# Substitutions in a minibinder against a Linum cystatin domain-containing protein

The starting design is a 63-residue, two-helix minibinder that lies along the N-terminal helix of its target, a cystatin domain-containing protein from Linum, and reaches onto nearby strands and loops. All structures and binding outcomes here are computed, not measured.

Target: MRPITFLVTMTTVAVILSTTNATFGGWEWEPIKNLKDEHVKEIAEYAVEAYNMISNSFPIQLVKVEKGKIRYAGGTNYKLVVAAVVPETGNMVKLYETVVHENIFYAKKVVYFRQLFKSAPTPES

Starting design: MTDMEKALIIQGKYLNKMFAVIKEKKAKFDKADSYGDKQKVMKELIRKLISLLMQQIDEIDAL

Predicted complex (target, then binder):
């Protein structure tokens, strides 16, 4: 690659990244409008399945997605609060938080999956 | 005309193509009824922008 090509192309990339961000606004977390969306359910089920495969705890079963946020950044990031039960220890519903990254080829990775033990105070930024 | 001046003309051509793709994909993204379909639109956008960037590189390198 010639030096001139590198310089001009890097400015092209900068312009396109800025324009895409301004147009889509997706590089910030946004609330998920439809929590019953079939793809959101697919992401939640994937996260629960992944958790059950590696956890030393009793398996959990997804009940519902309570809330979530979505962020578009080269792929799609889902931050979900899910309600699940541990059937082997009773039907008490527990809340979990998970972040799942789905790339443009639909490959999914659970970034984290953790239980929420109490409601936190509403965050102030 | 200098190579830099030619490169900037090429860049302008490709920026216009990229802006048109962004506008087209934004319309499709807003129209999509599911997050899965929105993901498909973003995939298409990224693929087209990469293709246009590669074409710009090749065209400027050929100067």
């Amino acid at each position: 690659m010639r030096p001139i090509t590198f310089l001009v192309t890097m400015t092209t990339v900068a312009v396109i990244l800025s324009t895409t961000n301004a147009t889509f606004g997706g590089w910030e977390w946004e609330p998920i409008k439809n929590l019953k969306d079939e793809h959101v359910k697919e992401i939640a089920e994937y996260a629960v399945e992944a958790y059950n495969m590696i956890s030393n705890s009793f398996p959990i079963q997804l009940v519902k997605v309570e809330k979530g946020k979505i962020r578009y950044a080269g792929g799609t990031n889902y931050k979900l609060v899910v309600a699940a039960v541990v059937p082997e220890t009773g039907n008490m519903v527990k809340l979990y938080e998970t972040v799942v990254h789905e790339n443009i080829f639909y490959a999914k990775k659970v970034v984290y999956f953790r239980q929420l033990f109490k409601s936190a105070p509403t965050p102030e930024s | 005309m200098t190579d830099m001046e030619k490169a900037l003309i090429i860049q302008g051509k490709y920026l216009n193509k990229m802006f048109a793709v962004i506008k087209e994909k934004k319309a499709k993204f807003d129209k999509a009824d599911s997050y899965g379909d929105k993901q498909k639109v973003m995939k298409e956008l990224i693929r087209k922008l990469i293709s246009l960037l590669m074409q710009q590189i090749d065209e400027i390198d050929a100067l």

The binder's Leu15, Met18, Phe19, Ile22 and Leu53 line the target helix, while its Tyr35, Gln39 and Ile46 meet the strands and loops. Each variant is compared with its parent, the best design so far.

## Variant 1

Does the variant with glutamate in place of Leu63 outperform the starting design?

Prediction: No, it performs on par. The binder's last residue loses its backbone hydrogen bond to target Arg2, but binder Ile60 gains one, which may compensate. The parent stays.

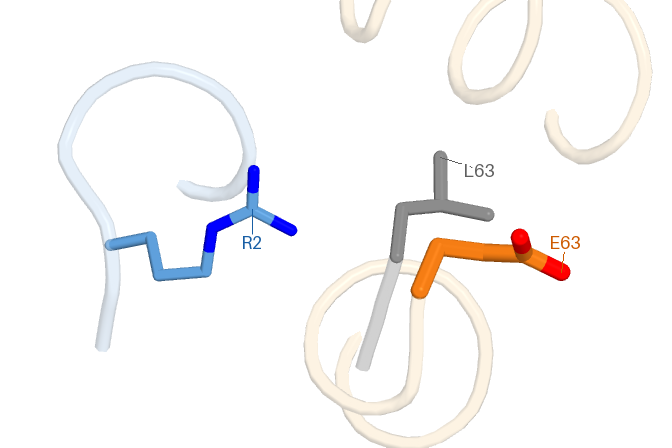
Glutamate (orange) in place of Leu63 (gray), with target Arg2 (blue). Here and below, any dashes link polar atoms that lie close in one sampled model; the description keeps to bonds found in a majority of the models.

## Variant 2

Does glutamate in place of Ile22 make the association less stable?

Prediction: No, stability is about the same. In the binder's first helix, isoleucine rests against target Thr19 and Thr23. Glutamate leaves Thr23 and hydrogen-bonds to Thr19 and Thr20, perhaps just repaying the cost of partly burying a charge. It is not kept.

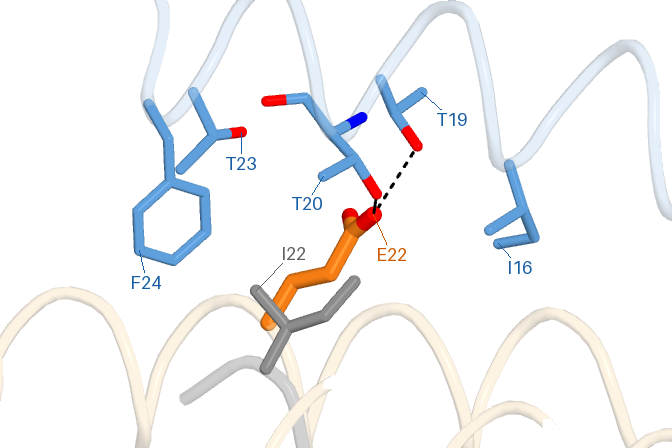
Glutamate in place of Ile22, with target Thr19, Thr20 and Thr23.

## Variant 3

Suppose someone put leucine in place of Gln39 and methionine in place of Ile60. Would that be an upgrade?

Prediction: No, more of a wash. In the second helix, leucine trades hydrogen bonds to target Thr76 and the Asn103 backbone for broader packing, including Glu102 and Ile104. Methionine touches target Thr5 and Val8, as isoleucine does. Neither is kept.

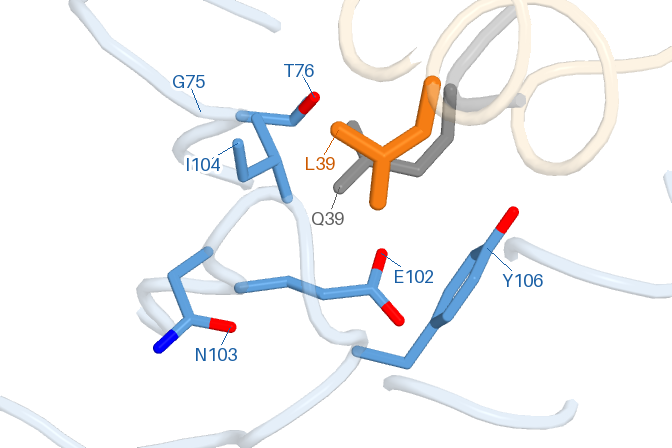
Leucine in place of Gln39, with target Thr76, Glu102, Asn103 and Ile104.

## Variant 4

What is the net effect of glutamine in place of Tyr35 and alanine in place of Lys43?

Prediction: Essentially none. Glutamine gives up tyrosine's contacts with target Ile32, Lys33 and Val40, but meets His39 and hydrogen-bonds to Tyr72, possibly an even exchange. Alanine settles against target Tyr106. The parent stays.

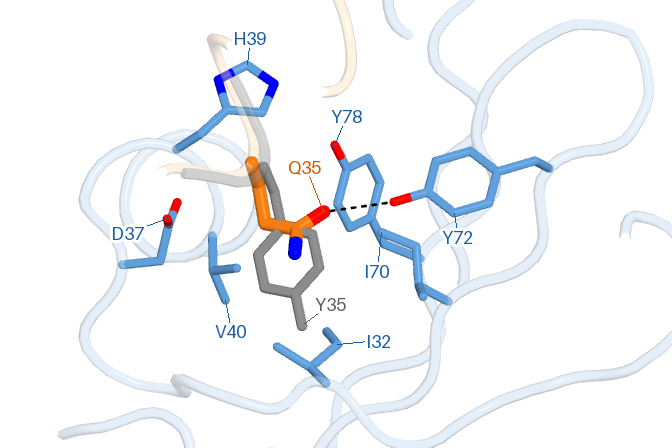
Glutamine in place of Tyr35, with target Ile32, His39, Val40 and Tyr72.

## Variant 5

With methionine in place of Leu53, would the binder lose grip?

Prediction: No, its grip stays about the same. Nonpolar contact shifts along the target helix from Thr12 and Val13 to Val13 and Ile16, and binder Gln56 loses its hydrogen bond to target Thr9. Leucine remains.

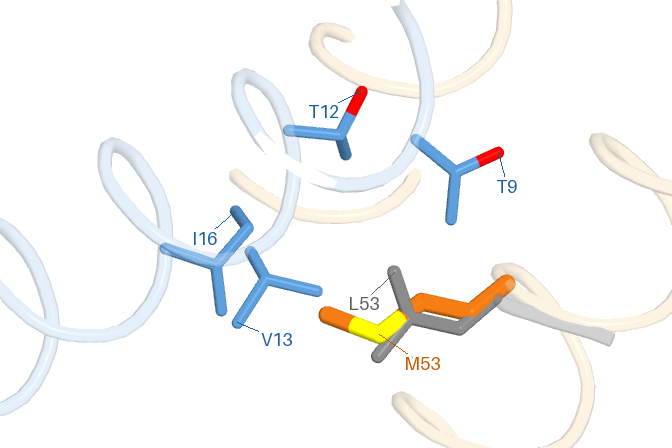
Methionine in place of Leu53, with target Thr12, Val13 and Ile16.

## Variant 6

Does the variant with only alanine in place of Lys43 outperform the parent?

Prediction: No, the two are on par. Lysine only grazes target Ile104 and Tyr106. Alanine sits against Ile104, whose backbone gains a hydrogen bond from binder Arg47, yet these contacts bring no clear advantage. The parent stays.

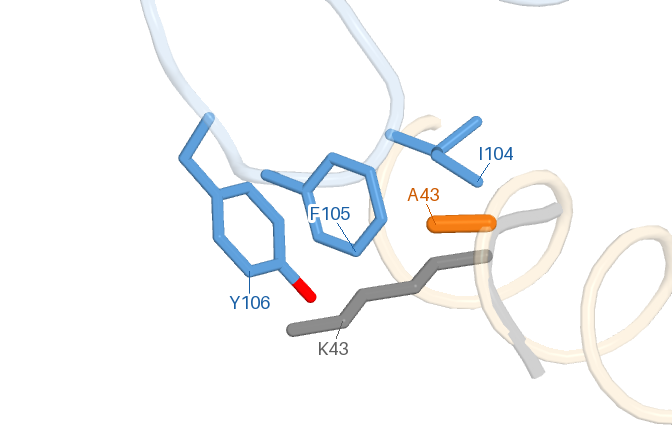
Alanine in place of Lys43, with target Ile104, Phe105 and Tyr106.

## Variant 7

Do glutamate in place of Gln11, valine in place of Ile50 and glutamate in place of Asp61 destabilize the association?

Prediction: No, stability is little changed. Binder Glu11 still engages target Val8 and Thr12, and binder Glu61 preserves hydrogen bonds to target Thr5 and the Arg2 backbone. Position 50 makes no lasting contact with either side chain. None is kept.

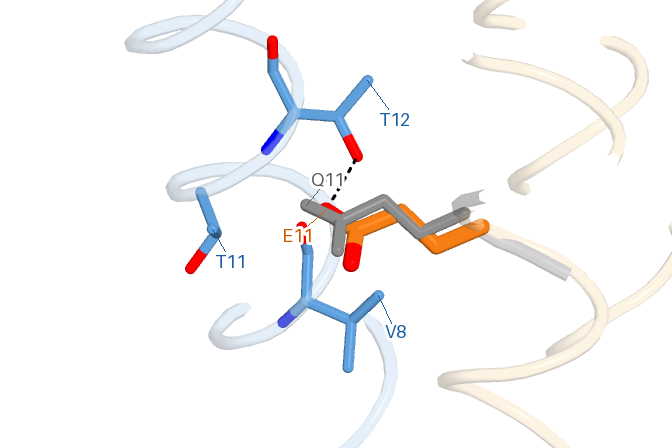
Glutamate in place of Gln11, with target Val8, Thr11 and Thr12.

## Variant 8

Suppose someone put serine in place of Gln39 and asparagine in place of Ile46. Would that be an upgrade?

Prediction: Yes, an upgrade. Serine hydrogen-bonds to target Glu102, replacing glutamine's bonds to Thr76 and Asn103, while asparagine retains contact with target Ile104. Binder Met42 now reaches target Tyr72. A shorter residue 39 may let the helix seat better, though neither substitution is tested alone. Both carry forward.

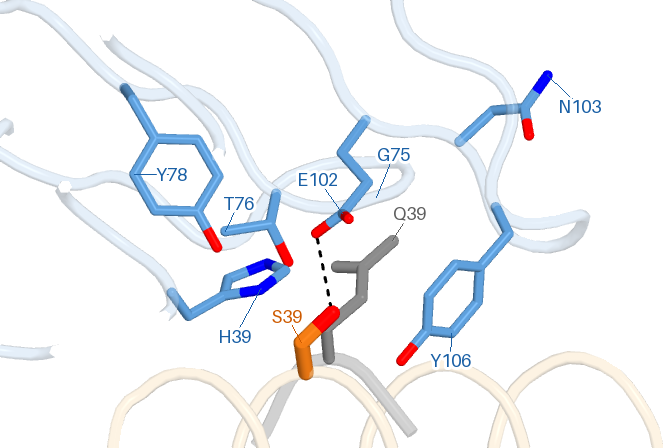
Serine in place of Gln39, with target Thr76, Glu102 and Asn103.

## Variant 9

What is the net effect of alanine in place of Lys43 in this new parent?

Prediction: A net gain in binding. Lysine here forms a salt bridge with target Glu102. Alanine forfeits it but stays against Ile104 and Tyr106. Binder Ser39 gains contact with target Thr76, and binder Arg47 leans on target Ile104 and hydrogen-bonds to its backbone. Since the same substitution is neutral in variant 6, its benefit appears to depend on the changes at 39, 46 or both. Alanine carries forward.

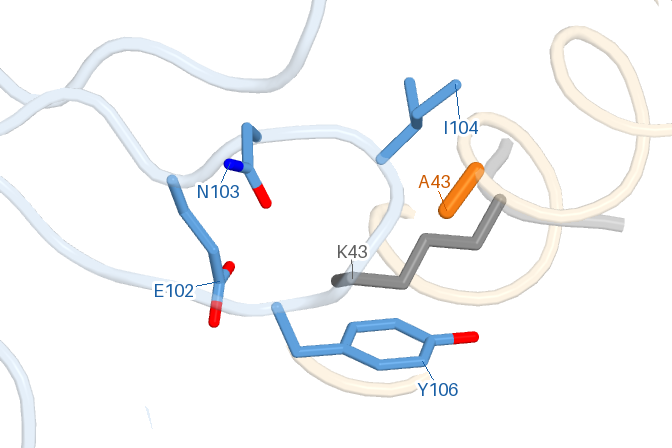
Alanine in place of Lys43, with target Glu102, Ile104 and Tyr106.

## Variant 10

With tyrosine in place of Asp3, tryptophan in place of Ile22 and threonine in place of Asn46, would the binder lose grip?

Prediction: No, its grip would tighten. Tyrosine exchanges a salt bridge with target Arg2 for packing against Arg2 and Ile4 and a hydrogen bond to Thr5. Tryptophan, a broad ring with an NH donor, covers target Val15, Ile16 and Thr19 and hydrogen-bonds to Thr20, while binder Leu15 and Phe19 cede some contact. Threonine stays on target Ile104. The credit cannot be divided from this variant alone, and all three carry forward.

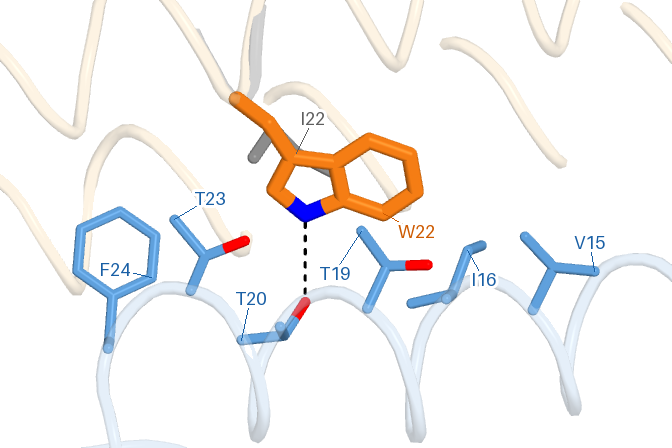
Tryptophan in place of Ile22, with target Val15, Ile16, Thr19 and Thr20.

## Variant 11

Does the variant with leucine in place of Met18, serine in place of Gly36 and isoleucine in place of Leu49 outperform the parent?

Prediction: No, it underperforms by a wide margin. Leucine keeps methionine's contact with target Ile16 but loses Thr12. Serine and isoleucine make firmer contact with target His39 and Ile16, respectively. The contacts alone do not explain so large a drop. The parent stays.

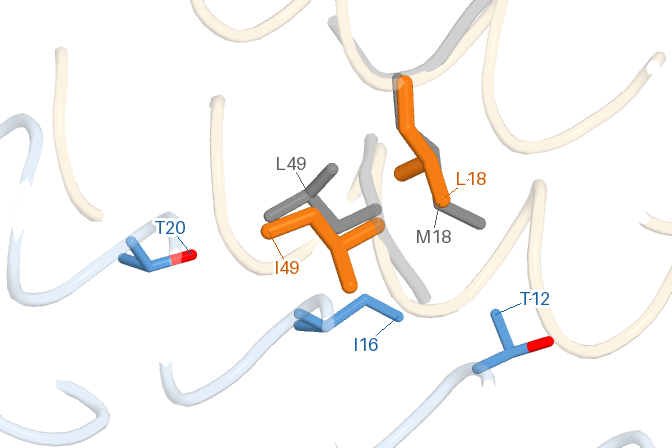
Leucine in place of Met18 and isoleucine in place of Leu49, with target Thr12, Ile16 and Thr20.

## Variant 12

Do valine in place of Trp22 and leucine in place of Lys25 make the association less stable?

Prediction: Yes, it becomes less stable. Valine touches only target Thr23, losing tryptophan's broad coverage and hydrogen bond, although binder Leu15 and Phe19 pick up some packing. Residue 25 merely brushes target Phe24 either way, so the missing ring is the likelier cause. Neither is kept.

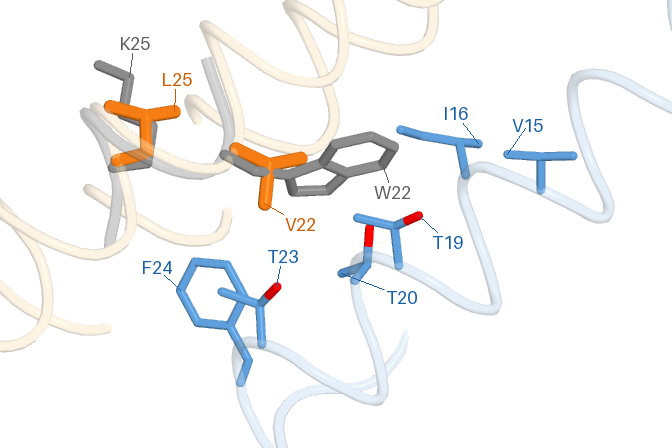
Valine in place of Trp22 and leucine in place of Lys25, with target Ile16, Thr20, Thr23 and Phe24.

## Variant 13

Suppose someone put phenylalanine in place of Leu63. Would that be an upgrade?

Prediction: No, more of a wash. Both residues hydrogen-bond to target Arg2 through their backbone, which suggests that this terminal side chain matters little. Leucine remains.

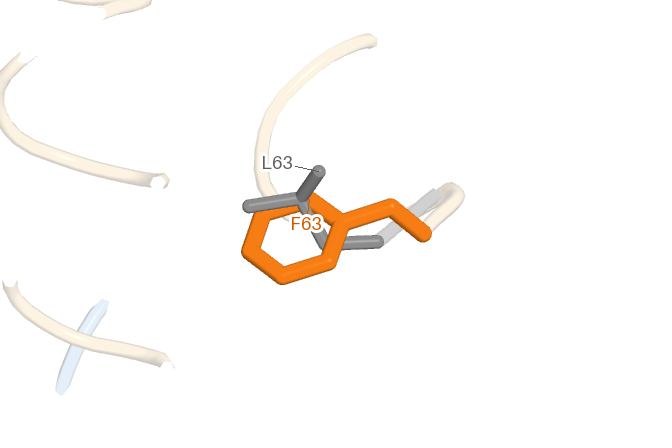
Phenylalanine in place of Leu63, with no target residue near enough to show.

## Variant 14

What is the net effect of lysine in place of Leu45?

Prediction: No appreciable effect. Both side chains lie against target Phe24, and lysine's long hydrocarbon stem plausibly stands in for leucine. The parent stays.

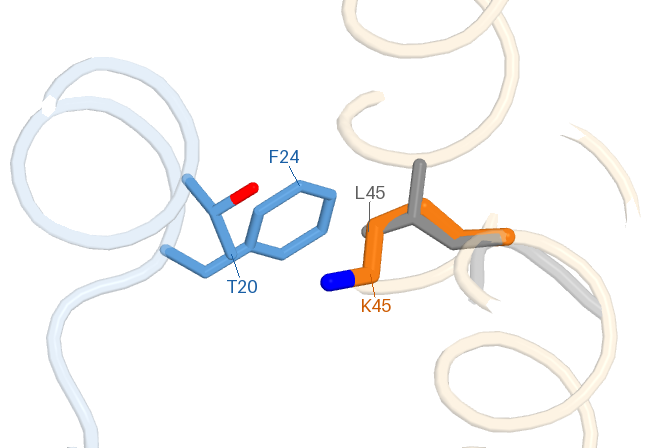
Lysine in place of Leu45, with target Thr20 and Phe24.

## Variant 15

With glutamate in place of Tyr3, would the binder lose grip?

Prediction: No, its grip is much the same. Glutamate loses the hydrogen bond to target Thr5, but keeps contact with Ile4 and forms a salt bridge with Arg2. Tyrosine therefore seems inessential to the gain in variant 10, though it remains in the parent.

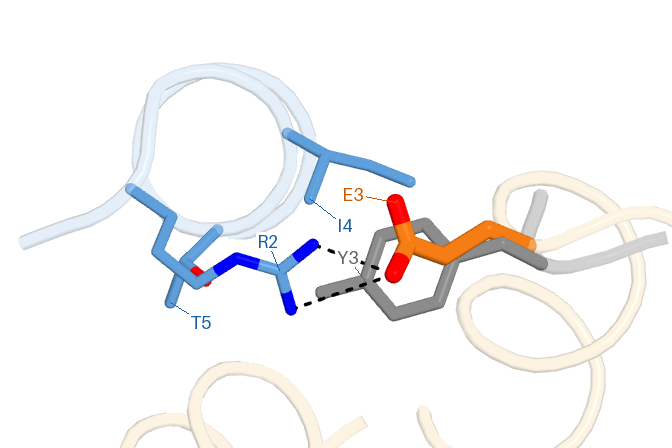
Glutamate in place of Tyr3, with target Arg2, Ile4 and Thr5.

## Variant 16

Does the variant with glutamine in place of Phe19 and threonine in place of both Trp22 and Lys26 outperform the parent?

Prediction: No, it falls far short. Binder Thr22 only skims target Thr20 and Thr23, and binder Gln19 loses phenylalanine's faint contact with target Thr19. Binder Thr26 still meets target Thr23 and Phe24. Losing tryptophan probably contributes, as in variant 12, but the other substitutions may add to the damage. None is kept.

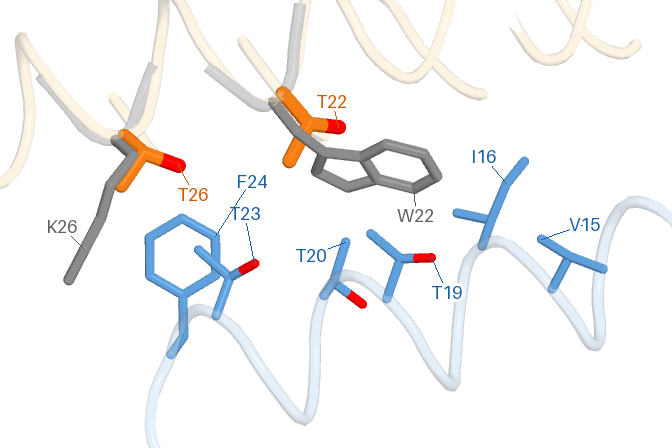
Threonine in place of Trp22 and Lys26, with target Thr19, Thr20, Thr23 and Phe24.

## Variant 17

Do tryptophan in place of Ser39 and serine in place of Ile60 make the association less stable?

Prediction: Yes, far less stable. Tryptophan lies against target Glu102 and Tyr106 but lacks serine's hydrogen bonds to Thr76 and Glu102. Binder Ser60 loses isoleucine's contact with target Val8, and neighboring Asp61 loses its hydrogen bond to the target Arg2 backbone. Either site, or both, could be responsible. The parent stays.

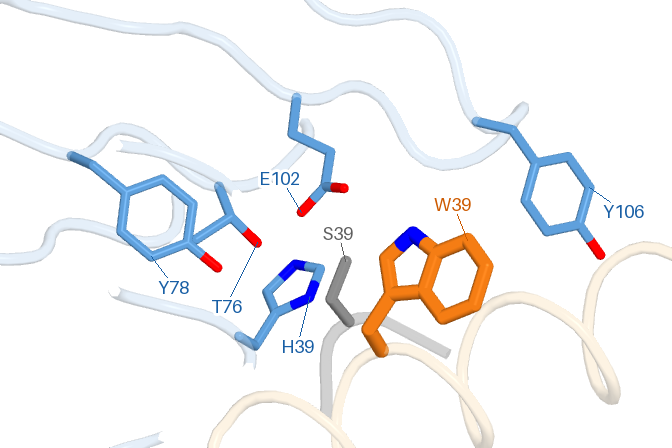
Tryptophan in place of Ser39, with target Thr76, Glu102 and Tyr106.

## What this target wants from a binder

The best design is variant 10: MTYMEKALIIQGKYLNKMFAVWKEKKAKFDKADSYGDKSKVMAELTRKLISLLMQQIDEIDAL

It differs from the start by Tyr3, Trp22, Ser39, Ala43 and Thr46, and is predicted to bind far better, with a confidently modelled interface.

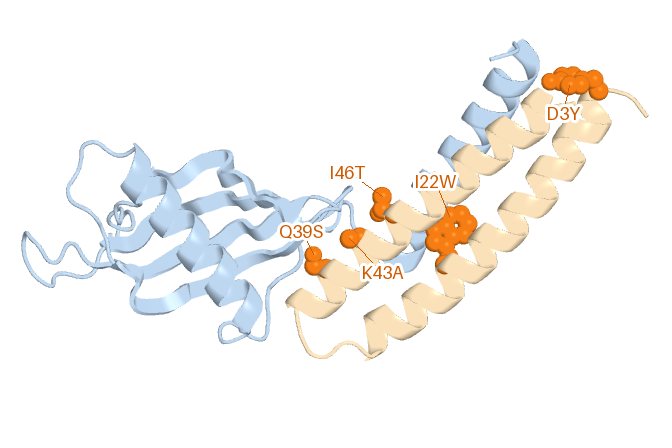
The final complex, with the target pale blue, the binder pale orange and side chains that differ from the start as orange spheres.

Along the target helix, the predictions favor nonpolar coverage combined with hydrogen bonds to its threonines. Binder Trp22 supplies both, supported by nonpolar Met18, Leu53 and Ile60 and polar Gln11, Gln56 and Asp61. The binder's Phe29, Met42 and Leu45 gather around target Phe24.

At the strands and loops, where binder Tyr35 packs broadly, the predictions favor a combination of compact side chains: a small hydrogen-bonding residue at 39 facing target Thr76 and Glu102, alanine at 43, and threonine or asparagine at 46 beside target Ile104. Binder positions 3, 45 and 63 tolerate the alternatives tried.

The predictions argue against replacing Trp22 with a small residue, pairing a bulky residue 39 with a small polar residue 60, or combining Leu18, Ser36 and Ile49 in the binder. Each of these cautions rests on substitutions made together.